The surface this nanobody covers, on a DUF6318 domain-containing protein from Promicromonosporaceae, spans one side of a helix and the neighboring loops and strands. It mixes hydrophobic side chains with acidic ones.

Target: MLAAVAMMVAAGCTSDAGTPLAGPHSSAPASASAPEPSPTPSRVVVKPTRPDAMDDDGPAGAEAAAVYFLALDPYMQATGDTAEFEAMSHDVCTFCSARIDQAKMIMEMGDVFTGGEIVVDILHTYRQDVPTGIWPIDIEVREERSTIMTPDGVLAFENDAGTNLARVEVARREGRWVVINVANAPGQ

Starting binder: QVQLVESGGGLVQAGGSLRLSCAASRRTFSKFPMAWFRQAPGKEREFVAKISKDGGTTTYGDSVKGRFTISRDNAEYLVYLQMDSLKPEDTAVYYCAAIRPYFTGISVKLVAYWGQGTQVTVSS

Modelled complex:
Amino acid sequence: MLAAVAMMVAAGCTSDAGTPLAGPHSSAPASASAPEPSPTPSRVVVKPTRPDAMDDDGPAGAEAAAVYFLALDPYMQATGDTAEFEAMSHDVCTFCSARIDQAKMIMEMGDVFTGGEIVVDILHTYRQDVPTGIWPIDIEVREERSTIMTPDGVLAFENDAGTNLARVEVARREGRWVVINVANAPGQ
Amino acid sequence: QVQLVESGGGLVQAGGSLRLSCAASRRTFSKFPMAWFRQAPGKEREFVAKISKDGGTTTYGDSVKGRFTISRDNAEYLVYLQMDSLKPEDTAVYYCAAIRPYFTGISVKLVAYWGQGTQVTVSS
């Protein structure tokens, strides 16, 4: 069930509607005297910044890597820039490959991914498994609603806002953090 | 350019059988759920059958359930529609389609790529 759980974490969560980004639309019926940041702010997606804490090779670094990795996902879905997410993805991570594949498909179709911003809370960081070097980390992920719209404005997919419990497994390989797995955690 | 090529259409008597094939590129085949739609003269294009990327899940339109079977050959990049117990109302142009993988529905508006179509005519 890990693959199904991973797909639910990756694909299943949406943020609630009502984001405050709606104000700066192009056709101003009456006013638009206040300039908005150009271009349209709802399409500007900021790439997450790599945290300095990831230089730590212990649990603080592992936690920072998990949070950073998950924050990269909505950015990758919105922009198609898969480079950093791929670099942190271990080959065995089915959650990782599924998210990368979706991001590439969205770009190929010319569809538009919107929303999906997350807040990650660390619930518990387990002791590193010595033989594998893996740090298992239980997290709570709160995700905003996300949508995928076709170029013609048809809703292709919607994920409602929600909260999920997950386990992220990270390890250092060749001097960098990689994500081995992301799956739903059984009960918190 | 056409990325999906249907074949196997033709004229058949009611009660007969016909097998349609759809050839896809390796890239398209490996990334997309595949489907068949059909369009009879004067009617809207309607869903016939869908098969998941791995072949494990199939879905059928109510009017063809039990009579038609969709399958895929991942080694040859082919999708098949076996049509048995054909009726005159099955007469239509049949279209192969690649479906956006993040969409779970069967709407024509969410098809990523269409084939050119192949005519099936069922005579009484």
């Amino acid at each position: 069930m890990l693959a199904a759980v991973a797909m639910m974490v990756a694909a299943g969560c949406t943020s609630d509607a009502g984001t405050p980004l709606a104000g700066p639309h192009s056709s101003a019926p009456a006013s638009a005297s206040a300039p908005e940041p150009s271009p349209t702010p709802s399409r500007v997606v900021v790439k997450p910044t790599r945290p300095d804490a990831m230089d730590d090779d212990g649990p603080a670094g592992a936690e920072a890597a998990a949070v950073y990795f998950l924050a990269l996902d909505p950015y990758m879905q919105a922009t198609g820039d898969t480079a950093e997410f791929e670099a942190m993805s271990h080959d065995v991570c089915t959650f990782c490959s599924a998210r990368i594949d979706q991001a590439k498909m969205i770009m190929e179709m010319g569809d538009v991914f919107t929303g999906g911003e997350i807040v990650v809370d660390i619930l518990h960081t387990y002791r590193q498994d010595v033989p594998t070097g893996i740090w298992p980390i239980d997290i709570e992920v709160r995700e905003e609603r996300s949508t995928i719209m076709t170029p013609d404005g048809v809703l292709a997919f919607e994920n409602d806002a929600g909260t999920n419990l997950a386990r992220v497994e990270v390890a250092r390989r060749e001097g960098r953090w990689v994500v081995i797995n992301v799956a739903n955690a059984p009960g918190q | 350019q056409v990325q999906l090529v249907e074949s196997g259409g033709g004229l058949v008597q009611a009660g007969g059988s016909l097998r349609l094939s759809c050839a896809a590129s390796r890239r398209t085949f490996s990334k997309f759920p595949m489907a068949w739609f059909r369009q009879a003269p004067g009617k809207e294009r309607e869903f016939v059958a869908k098969i998941s990327k791995d072949g494990g899940t199939t879905t059928y339109g109510d009017s063809v359930k039990g009579r038609f079977t969709i399958s895929r050959d991942n080694a040859e990049y082919l999708v098949y529609l076996q049509m048995d117990s054909l009726k005159p109302e099955d007469t239509a142009v049949y279209y192969c389609a690649a479906i956006r993988p993040y969409f779970t529905g069967i709407s024509v508006k969410l098809v990523a790529y269409w084939g050119q179509g192949t005519q099936v005519t069922v005579s009484s």

All structures and binding outcomes here come from computed models of the complex, not from measurements. Each chain is numbered sequentially rather than by an antibody scheme.

At the start, the binder's CDR1 and CDR3 cover target M105 and M109, while CDR3 also reaches target D111, I148, V154 and A156. Every swap is in the binder. Each variant is built from the best design so far, called the reference, and replaces it only by ranking higher.

Hypothetically, would R27E with A112P make this binder worse at binding the target or better? Better, by prediction. In CDR1, position 27 trades a salt bridge with target E108 for a like charge beside it, but binder K31 now pairs with E108, which may compensate. In CDR3, proline keeps alanine's contact with target M109 and may stiffen the loop. Binder K109 leaves target V154, and binder Y113 loses its hydrogen bond to E108. These contacts do not readily explain the gain. Both swaps enter the reference.

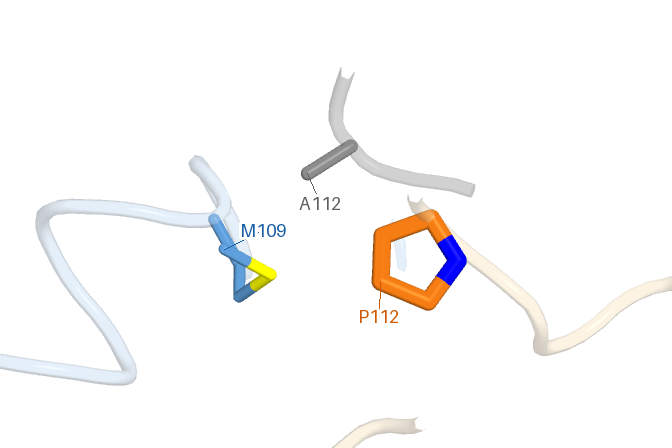
A112P beside target M109, with the old side chain gray, the new one orange and target residues blue. The close-ups each come from a single predicted structure, whose polar contacts are dashed; the description keeps to bonds found in a majority of the models.

What are Y102I and T104L likely to do to binding? Likely diminish it greatly. Binder Y102, in CDR3, lies against target M105, I106, I148 and A156 and hydrogen-bonds to D111, whereas T104 only grazes target S15. The variant cannot be placed reliably. Isoleucine lacks tyrosine's reach and hydroxyl, making it the likelier cause.

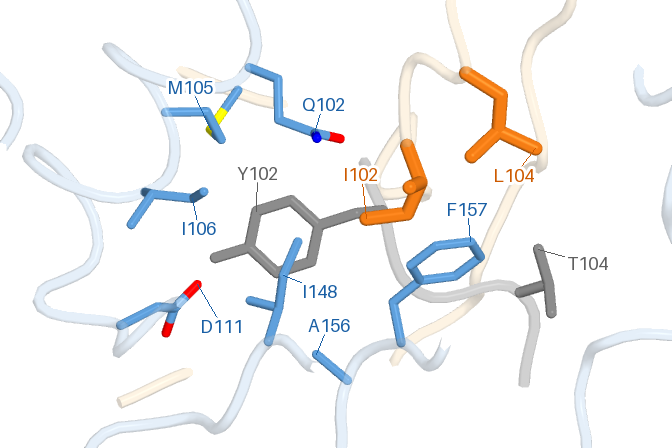
Y102I and T104L, with target M105, I106, D111, I148 and A156.

If we swap in F103V and T104N, does the binder hold onto the target any differently? Yes, it is predicted to hold on far better. Valine rests against target A156, which phenylalanine only brushed, and asparagine trades a faint touch on target S15 for others on P20 and F157. The pose shifts, and binder Y102 leaves A156. A smaller residue at 103 may let CDR3 settle against the strand, though neither swap is tested alone. Both are carried forward.

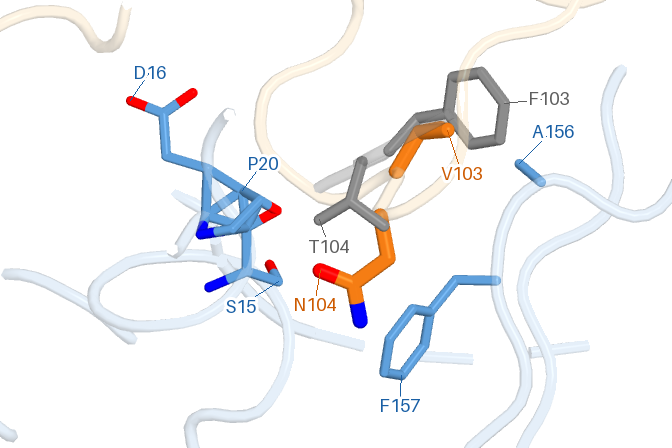
F103V and T104N, with target S15, P20, A156 and F157.

How should the F32Y, T57S variant be ranked against the reference? About level in predicted binding. In CDR1, tyrosine keeps phenylalanine's contacts with target M105 and M109 and adds a hydrogen bond to E108. In CDR2, position 57 gives up target A17 and merely skims D16. As the binder shifts, its Y102 regains target A156 and its R100 leaves target T150. Gains and losses may cancel, and the reference stays.

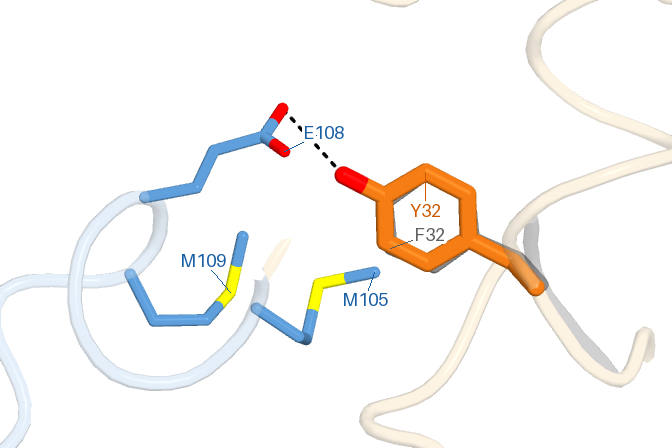
F32Y, with target M105, E108 and M109.

Would S52G with L110P make binding worse or better? Far worse, the models predict. In the reference, binder S52 in CDR2 contacts target D16, and binder L110 in CDR3 covers target V154 and A156. No dependable pose emerges for the variant. Glycine removes a side chain, while proline shortens a hydrophobic one and constrains the backbone, so either could contribute.

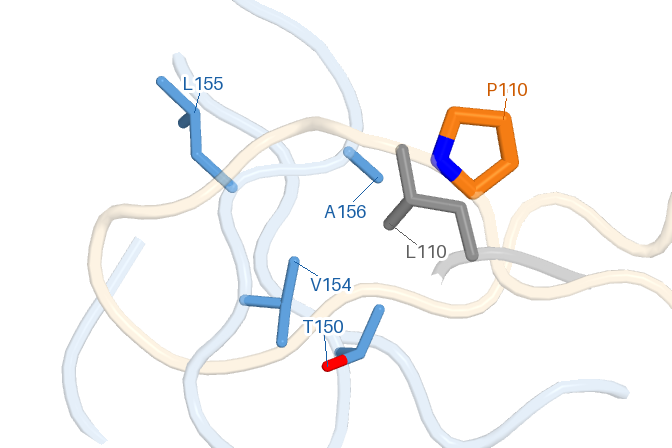
L110P laid onto the earlier pose, with target V154, L155 and A156.

What should we expect P33T and I51Y to do to binding? Likely diminish it sharply. Position 33 in CDR1 loses a faint touch on target D16, and position 51 in CDR2 has no consistent contact before or after. The pose moves, and binder R100 adds packing against target D111. The contacts leave the loss unexplained; the swaps may disturb the support for the binding loops.

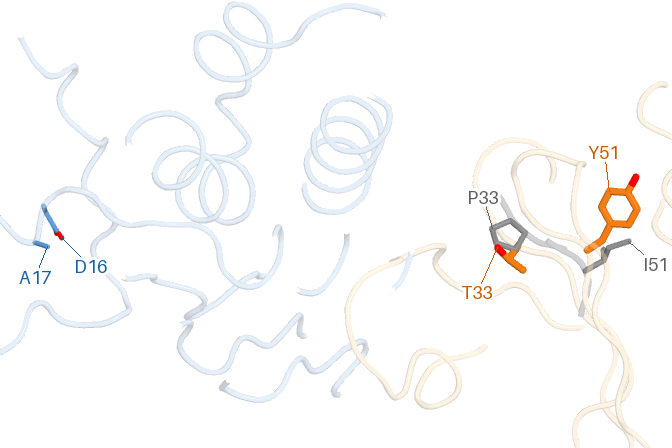
P33T and I51Y, with target D16 and A17.

With K50Y and L110M, does the binder hold on any differently? Yes, its predicted hold is much weaker, and its placement becomes uncertain. Binder K50 in CDR2 only grazes target S15 and D16, while L110 sits on V154 and A156. Methionine is still hydrophobic, so leucine's branched shape may matter, or the tyrosine at 50 may be responsible.

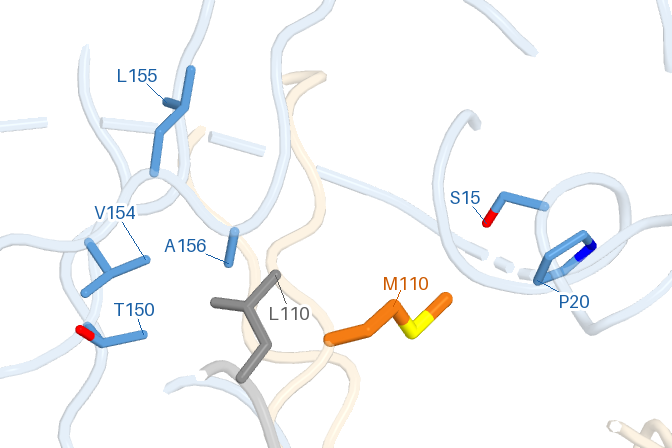
L110M laid onto the earlier pose, with target T150, V154 and A156.

Where should the T59V, Y102Q variant rank? Far below the reference in predicted binding, with no trustworthy pose. Binder T59 in CDR2 has no regular contact to lose, but Y102 meets target Q102, M105, I106 and I148 and bonds to D111. Glutamine can form hydrogen bonds, yet probably cannot replace the ring's broad hydrophobic face.

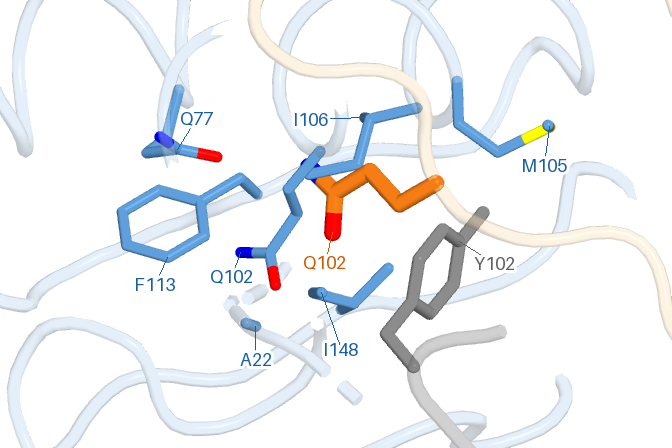
Y102Q laid onto the earlier pose, with target Q102, M105, I106 and I148.

Hypothetically, would S52Y with Y102V make a worse binder or a better one? A far worse one, as modelled, and its position on the target is unresolved. A bulky ring replaces the serine touching target D16. Valine at 102 is probably too short to span the target's helix and I148, and its side chain cannot hydrogen-bond to D111.

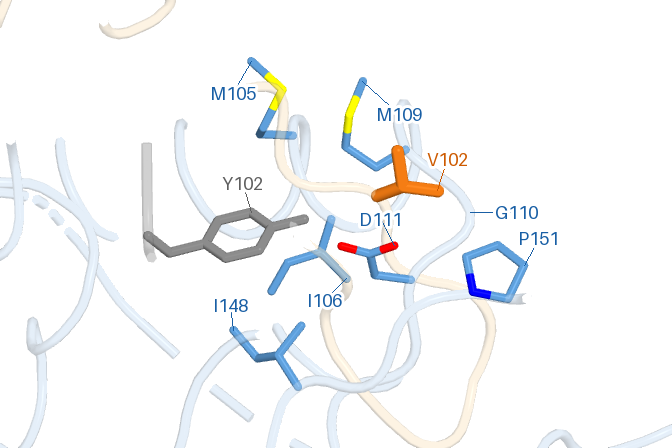
Y102V laid onto the earlier pose, with target M105, I106, D111 and I148.

What are S52R and T57M likely to do to binding? Likely very little, so the reference stands. Arginine gives up serine's contact with target D16 and just brushes A17, while methionine loses threonine's contact with A17. Binder Y102 regains target A156. These CDR2 contacts appear dispensable, which suggests that the earlier losses involving position 52 owed more to the accompanying swaps.

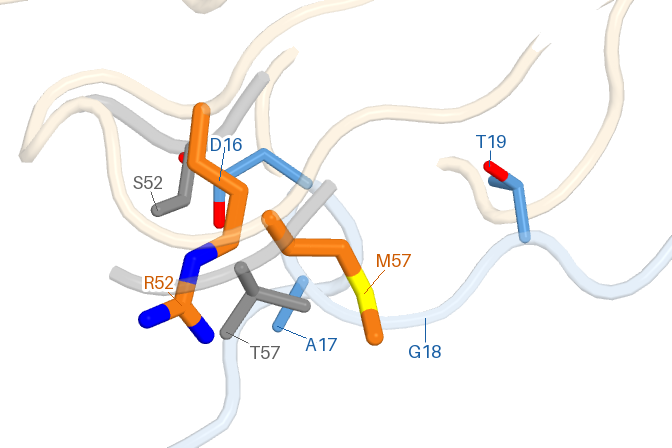
S52R and T57M, with target D16 and A17.

If we swap in K53Y and L110Y, does the hold change? Yes, it is predicted to weaken. Position 53 in CDR2 loses its backbone hydrogen bond to target D16. Tyrosine at 110 keeps leucine's contacts with target V154 and A156 and adds a hydrogen bond to the L155 backbone. The pose shifts, and binder R100 gains packing on target D111. The lost bond or the added bulk may outweigh these gains.

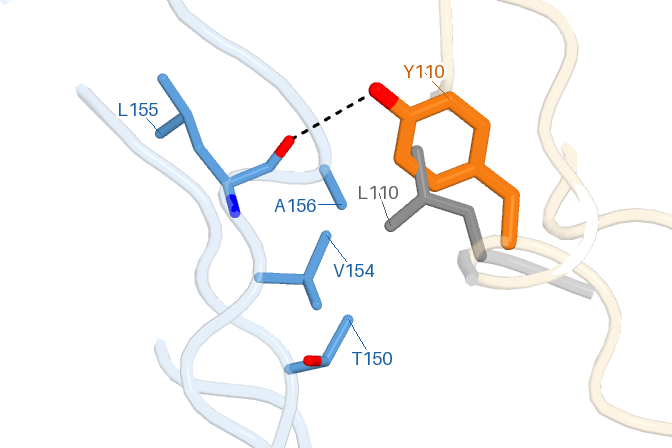
L110Y, with target V154, L155 and A156.

How should the R100I, Y102M variant rank against the reference? Far below it in predicted binding, and without a credible pose. Binder R100 in CDR3 lies against target M109 and T150 and forms a salt bridge with D111, which binder Y102 also bonds to. The replacements could offer hydrophobic contact, but neither side chain can satisfy that aspartate, a plausible reason for the loss.

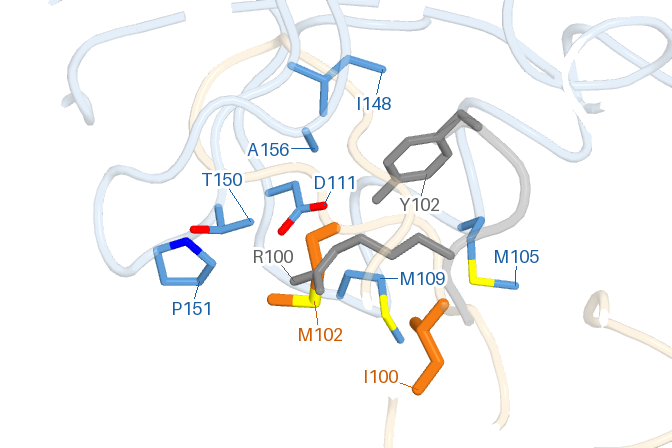
R100I and Y102M laid onto the earlier pose, with target M105, M109, D111 and I148.

Would K31F with Y113F make binding worse or better? Far worse, according to the prediction. Binder K31 contacts target M105 and E108 and forms a salt bridge with the latter, whereas phenylalanine only grazes M105. Position 113 in CDR3 stays on target M109. The binder moves, and its R100 adds packing against target D111. The lost charge pair is the likelier cause, especially with binder E27 nearby.

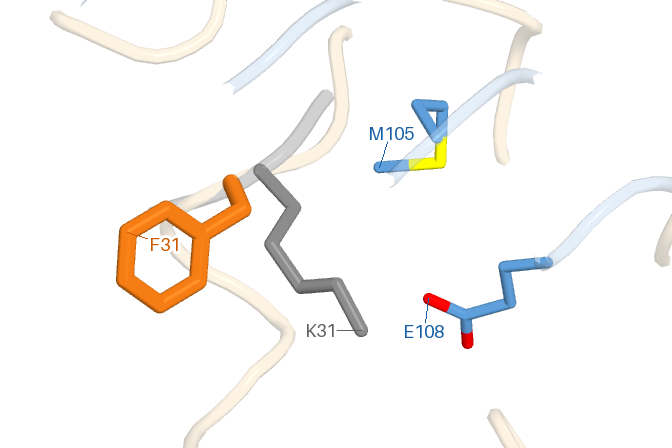
K31F, with target M105 and E108.

What are V103A and G105R likely to do to binding? Likely enhance it. Alanine touches target A156 more lightly than valine did. Glycine had no consistent contact, but arginine lies along target L155 and A156 and forms a salt bridge with E158. In the shifted pose, binder R100 leaves target T150, while binder N104 bonds backbone to backbone with target A156 and also to the E158 backbone. CDR3 seems to grip the strand more closely, though the credit cannot be divided. Both swaps join the reference.

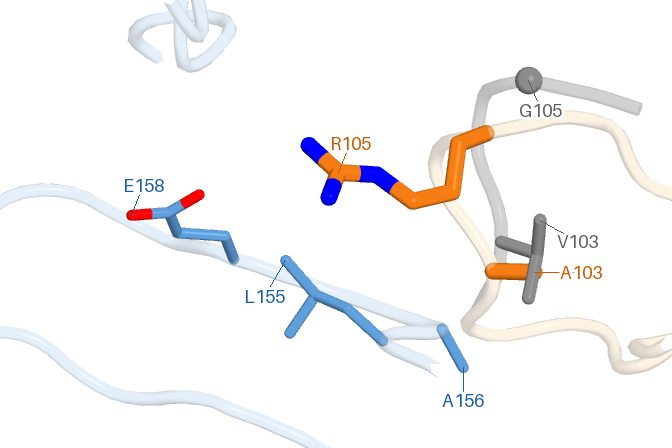
V103A and G105R, with target L155, A156 and E158.

With N104D and K109S, does the binder hold on any differently? Not really; predicted binding is about the same. Aspartate keeps asparagine's bonds to the backbone of target A156 and E158, and its contact with F157. In the same loop, serine touches target V154 as lysine did, while binder R105 loses contact with A156. The interface is largely preserved, and the reference is kept.

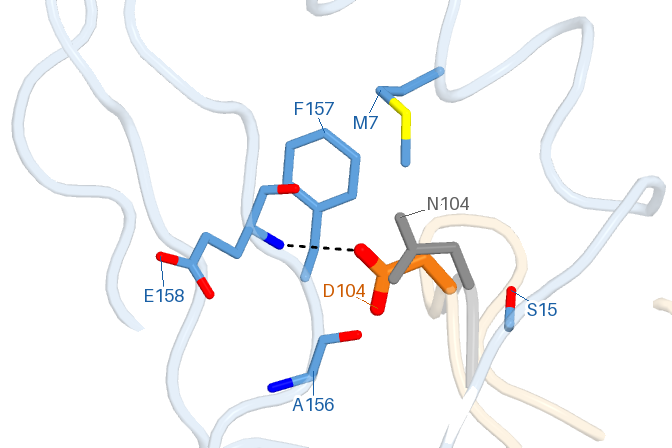
N104D, with the old binder laid onto the new pose, beside target A156, F157 and E158.

The best design overall carries R27E, F103A, T104N, G105R and A112P. It is predicted to bind far better than the starting nanobody, and its interface is modelled with confidence.

Final binder: QVQLVESGGGLVQAGGSLRLSCAASRETFSKFPMAWFRQAPGKEREFVAKISKDGGTTTYGDSVKGRFTISRDNAEYLVYLQMDSLKPEDTAVYYCAAIRPYANRISVKLVPYWGQGTQVTVSS

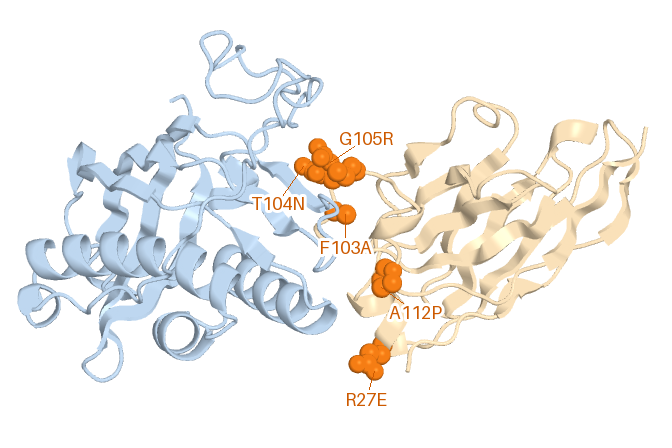
The final complex, with the target pale blue, the binder pale orange and side chains that differ from the start as orange spheres.

The predictions favor a binder that covers the target's hydrophobic helix face and pairs with the surrounding acids. Binder Y102 appears central, setting a ring against target M105, I106 and I148 and offering a hydrogen bond to D111. Binder F32, P101, P112 and Y113 complete the cover over target M105 and M109. Positive side chains suit binder positions 31, 100 and 105, opposite target E108, D111 and E158 respectively.

Along the target's strand, the models favor a small residue at binder 103, asparagine or aspartate at 104, and leucine at 110. They argue against removing the ring at 102, making 31 or 100 hydrophobic, replacing L110, or combining P33T with I51Y. Since all swaps came in pairs, each position's role remains an inference, and an added hydrogen bond does not by itself promise better predicted binding.